The target was an archaeal MoaD/ThiS family protein.

Target sequence: MLAKEDLSLRVKVRVFARLRELLKNREIEVEMGDGATVKDLLSILVEKYGEELREYLFLKDGSLKDHFVIYINGVSLNEAGGVHGILRNGDIVAILPPISGG

Starting minibinder sequence: RELLLAPQEYNGYDFFLIQDKDGEILFLAFDKDGNQMEMEKIPVKEINPEIAEKIVEEKKEKYIKKYLLQ

Modelled complex:
Amino acid sequence: MLAKEDLSLRVKVRVFARLRELLKNREIEVEMGDGATVKDLLSILVEKYGEELREYLFLKDGSLKDHFVIYINGVSLNEAGGVHGILRNGDIVAILPPISGG
Amino acid sequence: RELLLAPQEYNGYDFFLIQDKDGEILFLAFDKDGNQMEMEKIPVKEINPEIAEKIVEEKKEKYIKKYLLQ
Repeated sequence: MLAKEDLSLRVKVRVFARLRELLKNREIEVEMGDGATVKDLLSILVEKYGEELREYLFLKDGSLKDHFVIYINGVSLNEAGGVHGILRNGDIVAILPPISGG
Repeated sequence: RELLLAPQEYNGYDFFLIQDKDGEILFLAFDKDGNQMEMEKIPVKEINPEIAEKIVEEKKEKYIKKYLLQ
């Protein structure tokens, strides 16, 4: 249920590998209200794609699993303010698979 | 800075560079199922979007020729 404020943010979510299979898309657009965070975005994705995505992304306590690498406009999530970081119109959020060293 | 650079795709495979927390530039390739197929350290001193795009394109083409074409 949206308030009187506009849905004025469009965020692209680019996914790879296993997530691409789960979402059945390489890239999706998500419309959100002003002030929306990365955590809000992830919640919208879970609502849209269901329990399999929730279990893939989150621990049982509701916190985001720490082995995913998330980038906002090419910058890592930690440097972009974490899951509480505020999204802007036109942001591109990339969710990468776990990357293992050698 | 930790960066994601120049993501490209071919036939369901994903190719990109990252700059890790230590400043190393790594080329990565993943198959359709999420398996990591390549990780190669790239010895460059300076990285920008244009350079990254050329590197990924070159490495992607080599990977395709070696493993995906007959």

All structures and binding outcomes here are model predictions, so experiments might show something different.

Trial 1 was R1→Y/L3→Y/I18→E. Binder R1 had lain against target V75 and formed a salt bridge with E79, L3 had grazed target Y71, G74 and V75, and I18 had packed against target I99. Applied to the starting design, the first baseline, these mutations were predicted to disfavor binding. No reliable pose emerged. Placing a charge beside a hydrophobic side chain was one possible cost.

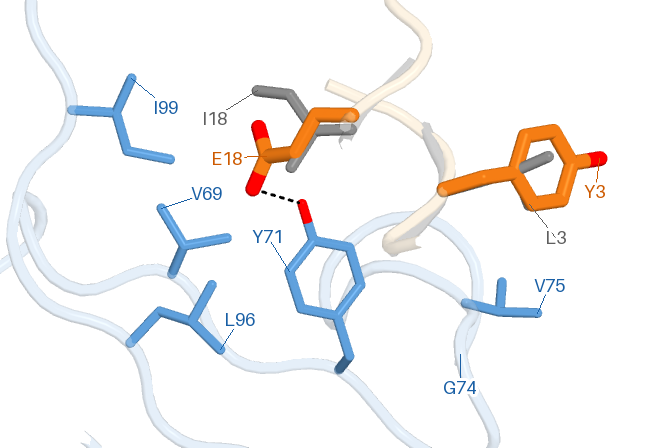
L3→Y and I18→E near target Y71, V75 and I99, with old side chains gray, new ones orange and target residues blue. In every panel, a dashed line is a polar contact in that particular model; the text follows the consensus of the predictions, so the two can differ.

Trial 2, I18→M/D31→Q, changed that I99 contact and a loop residue that had brushed target A17. This binder was a far weaker predicted hit than the baseline, and its placement was uncertain. The old contacts offered little explanation for so large a drop.

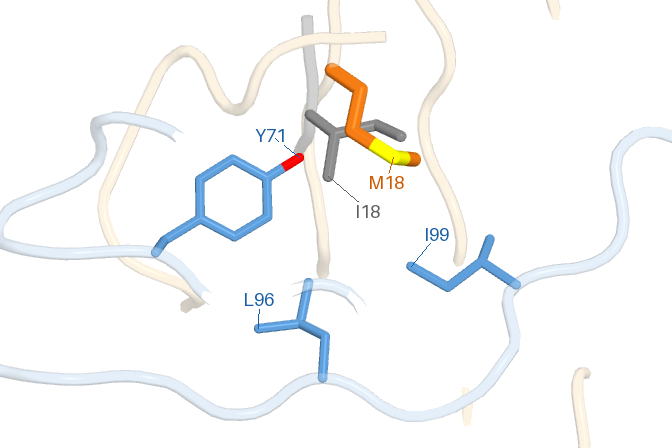
I18→M with target Y71, L96 and I99.

Trial 3 was L4→F/E9→K/D14→A. Binder L4 had packed against target Y71 and L96 and paired backbones with G74. E9 had formed a salt bridge with target R26, and D14 another with target R20 while touching target F16. The predicted binding outlook was strongly negative, with no dependable pose. Reversing one acid and removing another probably left the target's arginines without partners.

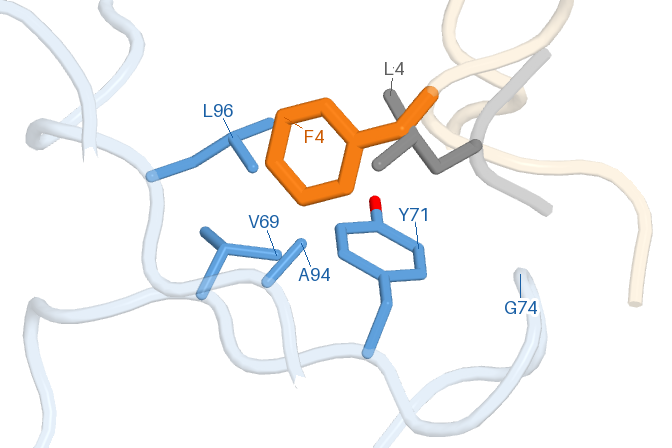
L4→F near target Y71, G74 and L96, with the variant overlaid on the earlier pose.

In trial 4, D14→S/F16→H/M39→V, the R20 salt bridge changed along with binder F16, which had rested on target L96 and I99, and M39, which had lain on target G101. The variant was predicted to bind far less strongly than the baseline and could not be placed with confidence. Serine lacks the charge and histidine is more polar than phenylalanine, so both ionic and hydrophobic contacts may have suffered.

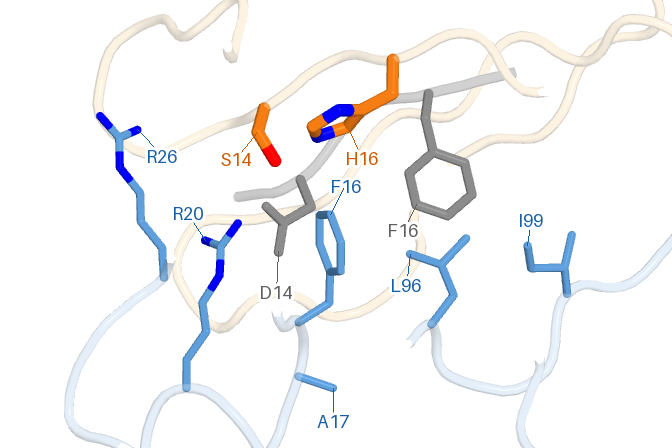
D14→S and F16→H with target F16, R20, L96 and I99.

Trial 5, L28→F/F30→D, altered neighbors on the binder's third strand. Both had touched target I99, and F30 also P97. The binder was predicted to underperform the baseline, with no clear pose. Aspartate seemed a poor cover for proline and isoleucine, though the bulkier residue at 28 could also have interfered.

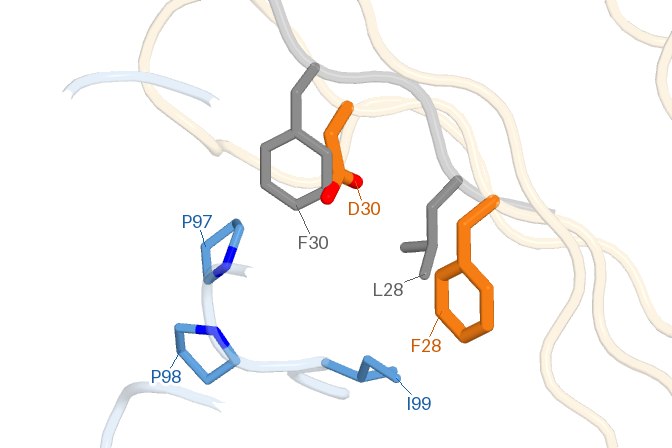
F30→D and L28→F beside target P97, P98 and I99.

Trial 6 was E2→Q/L4→Y/D14→N. Binder E2 had hydrogen-bonded to target S76 and, through backbone, to E79, whose like charge sat close by. L4 had lain on target Y71 and L96, and D14 had paired with R20. Together the mutations disfavored binding in the prediction, and the pose was unresolved. Any relief of repulsion was perhaps outweighed by neutralizing D14 or crowding the leucine's site.

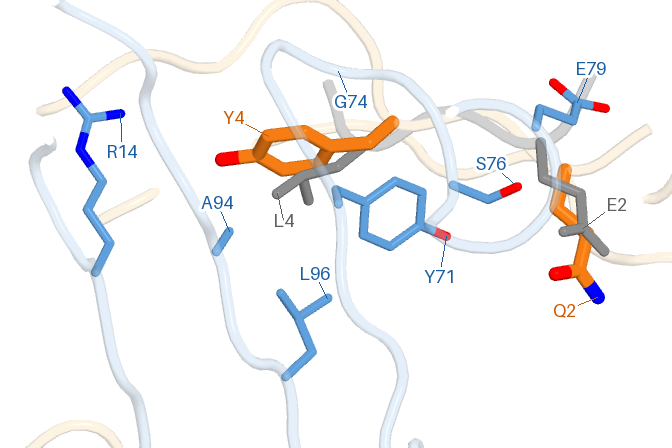
L4→Y and E2→Q near target Y71, S76, E79 and L96.

Trial 7, D14→G/Q36→E, replaced the partner of target R20 and a loop glutamine that had hydrogen-bonded to the backbone of target S100. The result was a much weaker predicted hit, without a trustworthy pose. Glycine forms no salt bridge and tends to destabilize strands, while glutamate cannot donate a hydrogen bond as glutamine can. Either might have mattered.

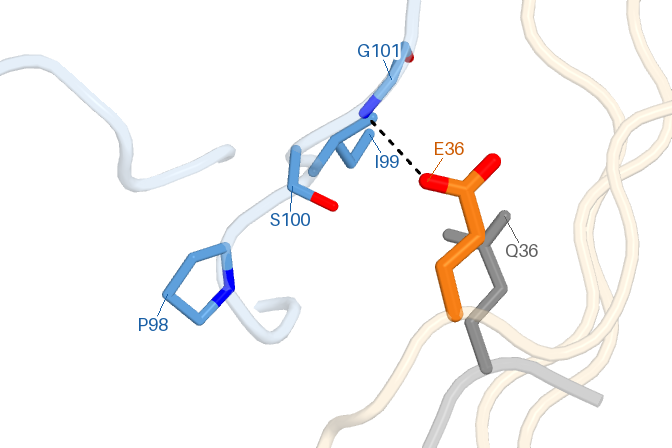
Q36→E beside target I99, S100 and G101.

Trial 8 was I18→A/M39→R, at the binder's contacts with target I99 and G101, respectively. The computed outlook was negative, and the binding mode was uncertain. Alanine may have been too short to reach I99, but its effect could not be separated from the arginine's.

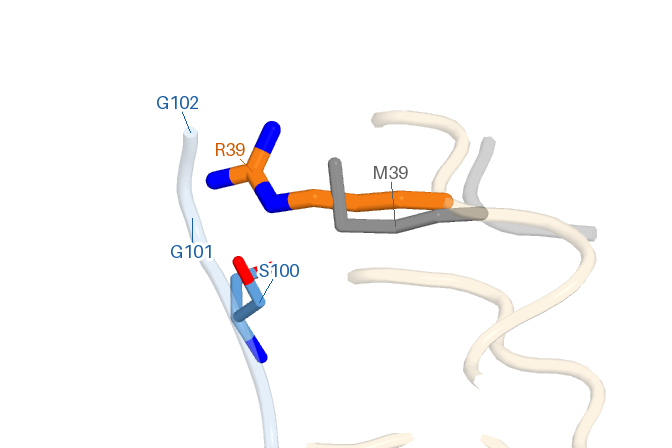
M39→R with target S100, G101 and G102.

Trial 9, D14→V/I18→M/M39→S, changed the residues that had met target R20, I99 and G101, in that order. The variant was expected to bind much less strongly than the baseline, and no convincing complex formed. Valine suits a strand but cannot pair with arginine, which again suggested that the charge at 14 mattered.

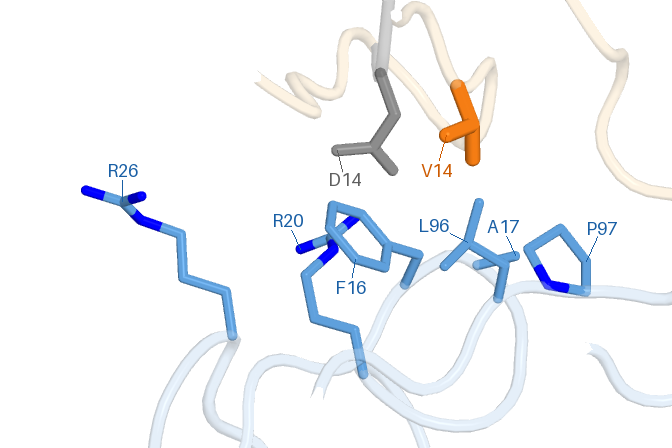
D14→V near target F16, A17 and R20.

Trial 10, R1→A/E9→Q, replaced the binder's salt-bridge partners for target E79 and R26. This binder underperformed the baseline in the prediction, with no settled pose. Glutamine keeps roughly the shape of glutamate, so lost charge was a plausible cause, although the alanine may have contributed.

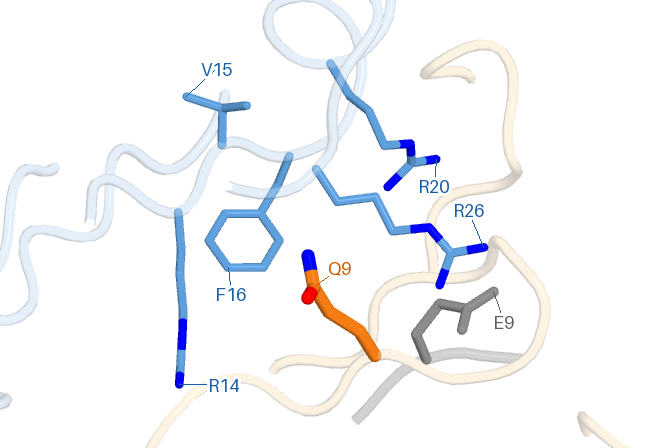
E9→Q near target R20 and R26.

Trial 11 was R1→S/M39→K. The arginine had contacted target V75 and E79, and the methionine target G101. Applied to the baseline, the pair was predicted to favor binding, and it was carried forward. Binder S1 hydrogen-bonded to target Y71 and made backbone hydrogen bonds with S76 and E79, while K39 bonded to the backbone of target S100. The binder's first strand also shifted, with L3 settling on target Y71 and G74 as E2 gave up backbone bonds and L4 left Y71. New hydrogen bonds at either site may have helped, and the R1 salt bridge was evidently dispensable.

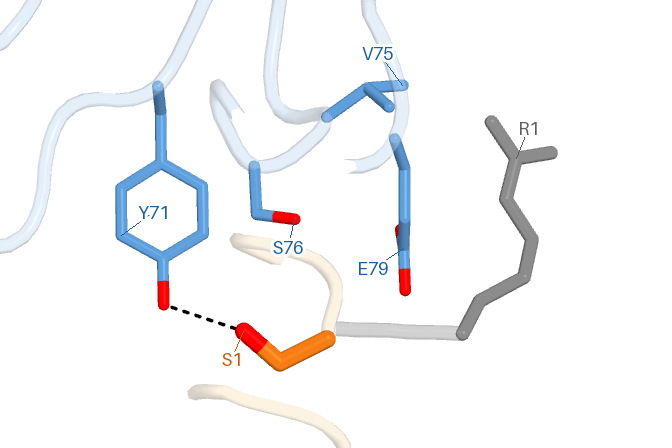
R1→S with target Y71, V75, S76 and E79.

Trial 12 was E9→Q/I18→Y/F30→N. In the new baseline, binder E9 had bridged target R20 and R26, I18 had only skimmed target Y71 and I99, and F30 had covered target P97 and P98. This was a far weaker predicted hit, lacking a reliable pose. Losing both an arginine partner and the ring over the prolines was the likely problem.

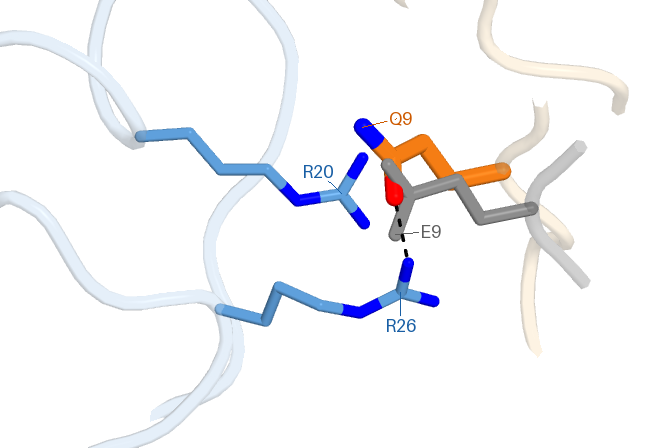
E9→Q with target R20 and R26.

Trial 13, M37→L/E38→K, changed fourth-strand binder residues with no lasting target contact. The predicted outlook was neutral, and the baseline stayed. Binder K32 gained a backbone hydrogen bond with target R18, but the new residues remained off the interface, which probably explained why even a charge reversal was tolerated.

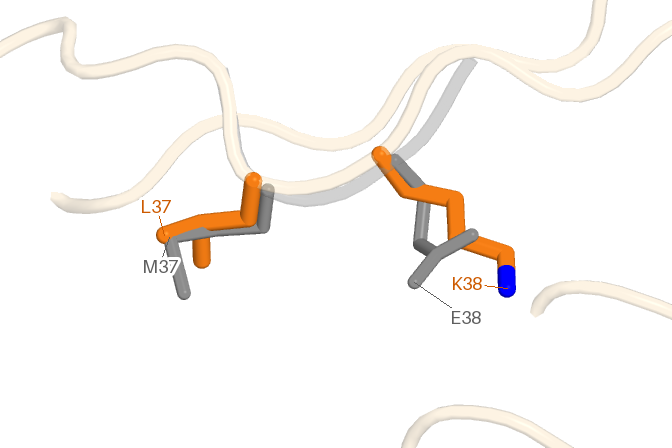
M37→L and E38→K, with no target residue close enough to draw.

Trial 14 was D22→E/M37→L/L68→I, in a binder loop, strand and helix, none in steady contact with the target. The variant was predicted to bind more strongly and became the baseline. The replacements made no steady contacts either, so the interface did not explain the gain.

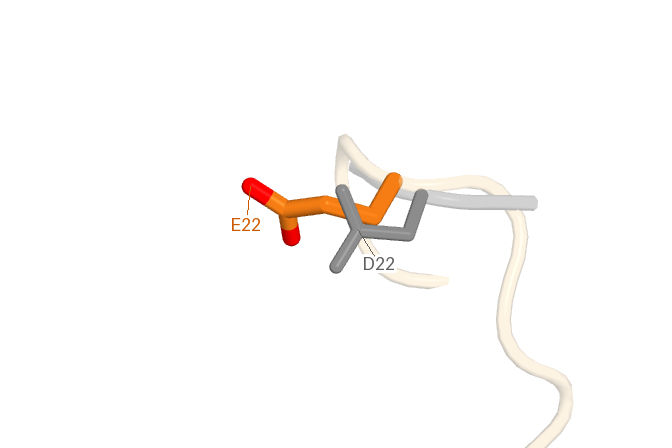
D22→E, with no target residue near enough to show.

Trial 15 was G12→A/F16→Y/K32→Y. Binder G12 had made a backbone hydrogen bond to target R20, binder F16 had nestled against target F16, L96 and P97, and K32 had grazed target A17 and R18. The binder was predicted to fall far short of the baseline. Its Y16 kept L96 and bonded to the P97 backbone, but no longer packed on target F16. Y32 gained contacts with target A17, R18 and E21, and I18 with Y71 and I99. A12 lost the R20 bond, though N11 picked one up, and S1 and P7 lost contacts. The additions apparently could not offset poorer packing around target F16 or the loss of a flexible loop glycine.

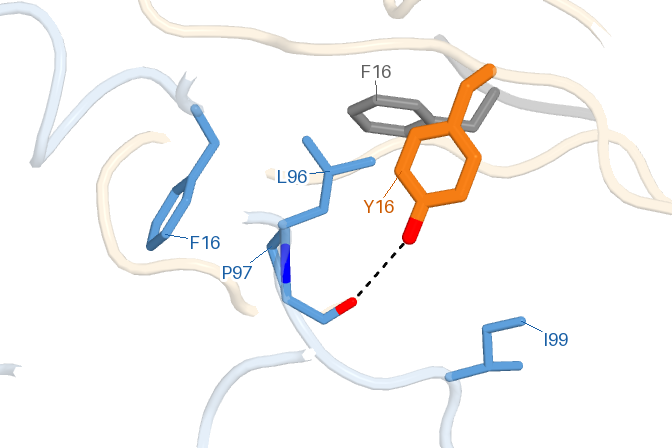
F16→Y among target F16, L96, P97 and I99.

Trial 16, E9→Q/D14→Y, changed both acids facing target R20. Binder E9 had also paired with target R26, and D14 had touched target F16 and bonded to the A17 backbone. The mutations were computed to strongly disfavor binding, and no pose was well supported. Most likely, neutral side chains could not satisfy this positively charged patch.

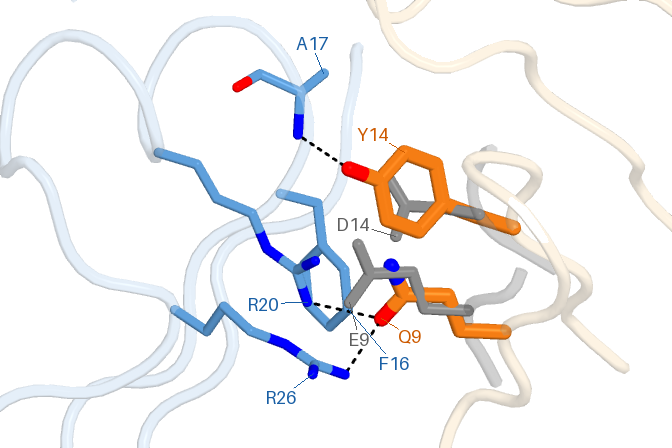
D14→Y and E9→Q with target F16, A17, R20 and R26.

Trial 17, G12→N/F16→L, revisited the glycine bonded to target R20 and the ring against target F16, L96 and P97. It gave a much weaker predicted hit. Binder N12 kept the backbone bond and added another hydrogen bond to R20, and K39 reached the target G101 backbone, but L16 packed only on L96. As with tyrosine, lost packing against target F16 was a suspect, though G12 had changed both times too.

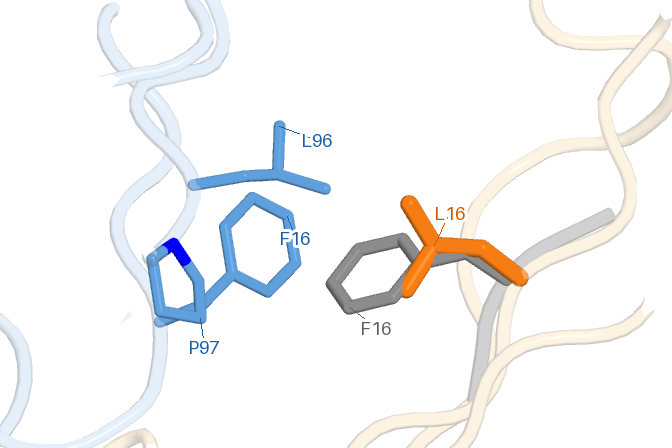
F16→L with target F16, L96 and P97.

Trial 18 was P7→T/N11→D. The binder's proline had packed against target F16, while N11 had no steady contact. The predicted outlook was positive, and both mutations joined the baseline. T7 kept the F16 contact and D11 stayed off the target. Binder E2 took over bonding to target S76 from S1, which traded its earlier bonds for a different one to E79. Threonine may have suited the strand better than proline, or the extra acid may have complemented the target's arginines at a distance.

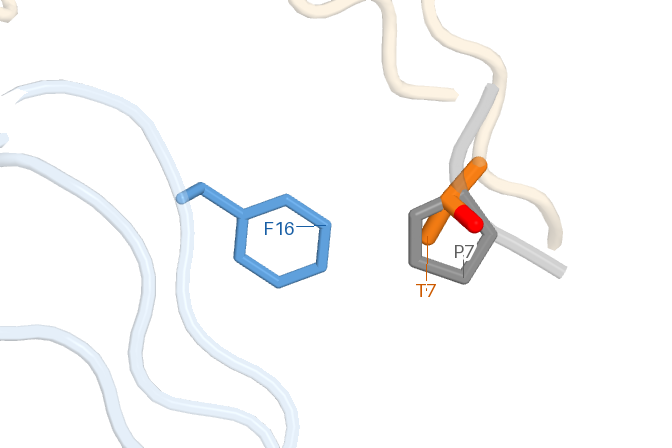
P7→T against target F16.

Trial 19, E9→H/F16→E, replaced the partner of target R20 and R26 and the ring against target F16, L96 and P97. The variant was predicted to bind far less strongly than the baseline and had no credible pose. It probably suffered from both losing salt bridges and placing a charge on a hydrophobic patch.

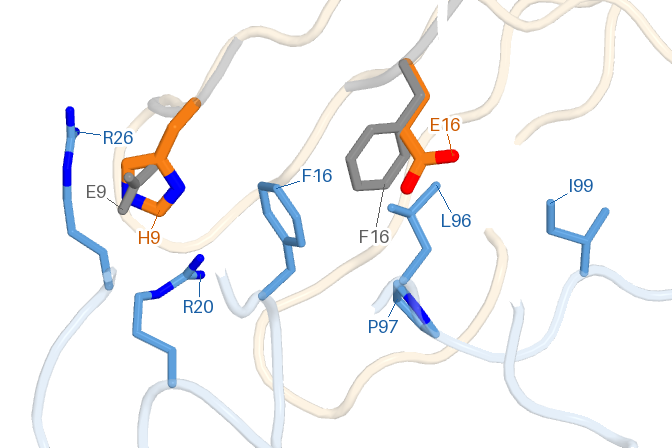
E9→H and F16→E near target F16, R20, R26 and L96, with the variant superimposed on the earlier pose.

The best design came from trial 18 and carried R1→S/P7→T/N11→D/D22→E/M37→L/M39→K/L68→I. It was predicted to bind far better than the start, with a confidently modelled interface.

Final sequence: SELLLATQEYDGYDFFLIQDKEGEILFLAFDKDGNQLEKEKIPVKEINPEIAEKIVEEKKEKYIKKYILQ

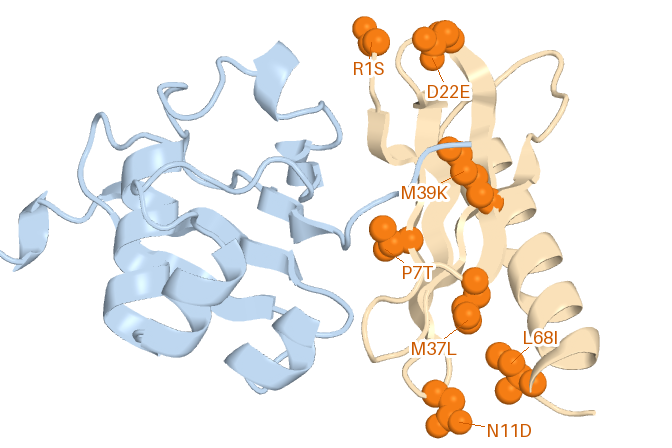
The final complex, with the target pale blue, the binder pale orange and side chains differing from the start as orange spheres.

Since mutations always came in groups, the lessons for single positions remained inferences. The predictions favored acids at binder 9 and 14 for target R20 and R26, with glycine kept at 12. They favored phenylalanine at binder 16 against target F16, L96 and P97, and hydrophobic L28 and F30 over target P97 to I99. At the target's G74 to E79 stretch, they favored backbone pairing through binder E2 and L4, with the leucine against Y71 and L96 and a serine at 1. Threonine at 7 fitted against target F16, and hydrogen-bond donors Q36 and K39 suited target S100. The changes to avoid were neutralizing those acids, putting aromatics at 4, shrinking the ring at 16, or introducing polar groups at 16, 18 or 30.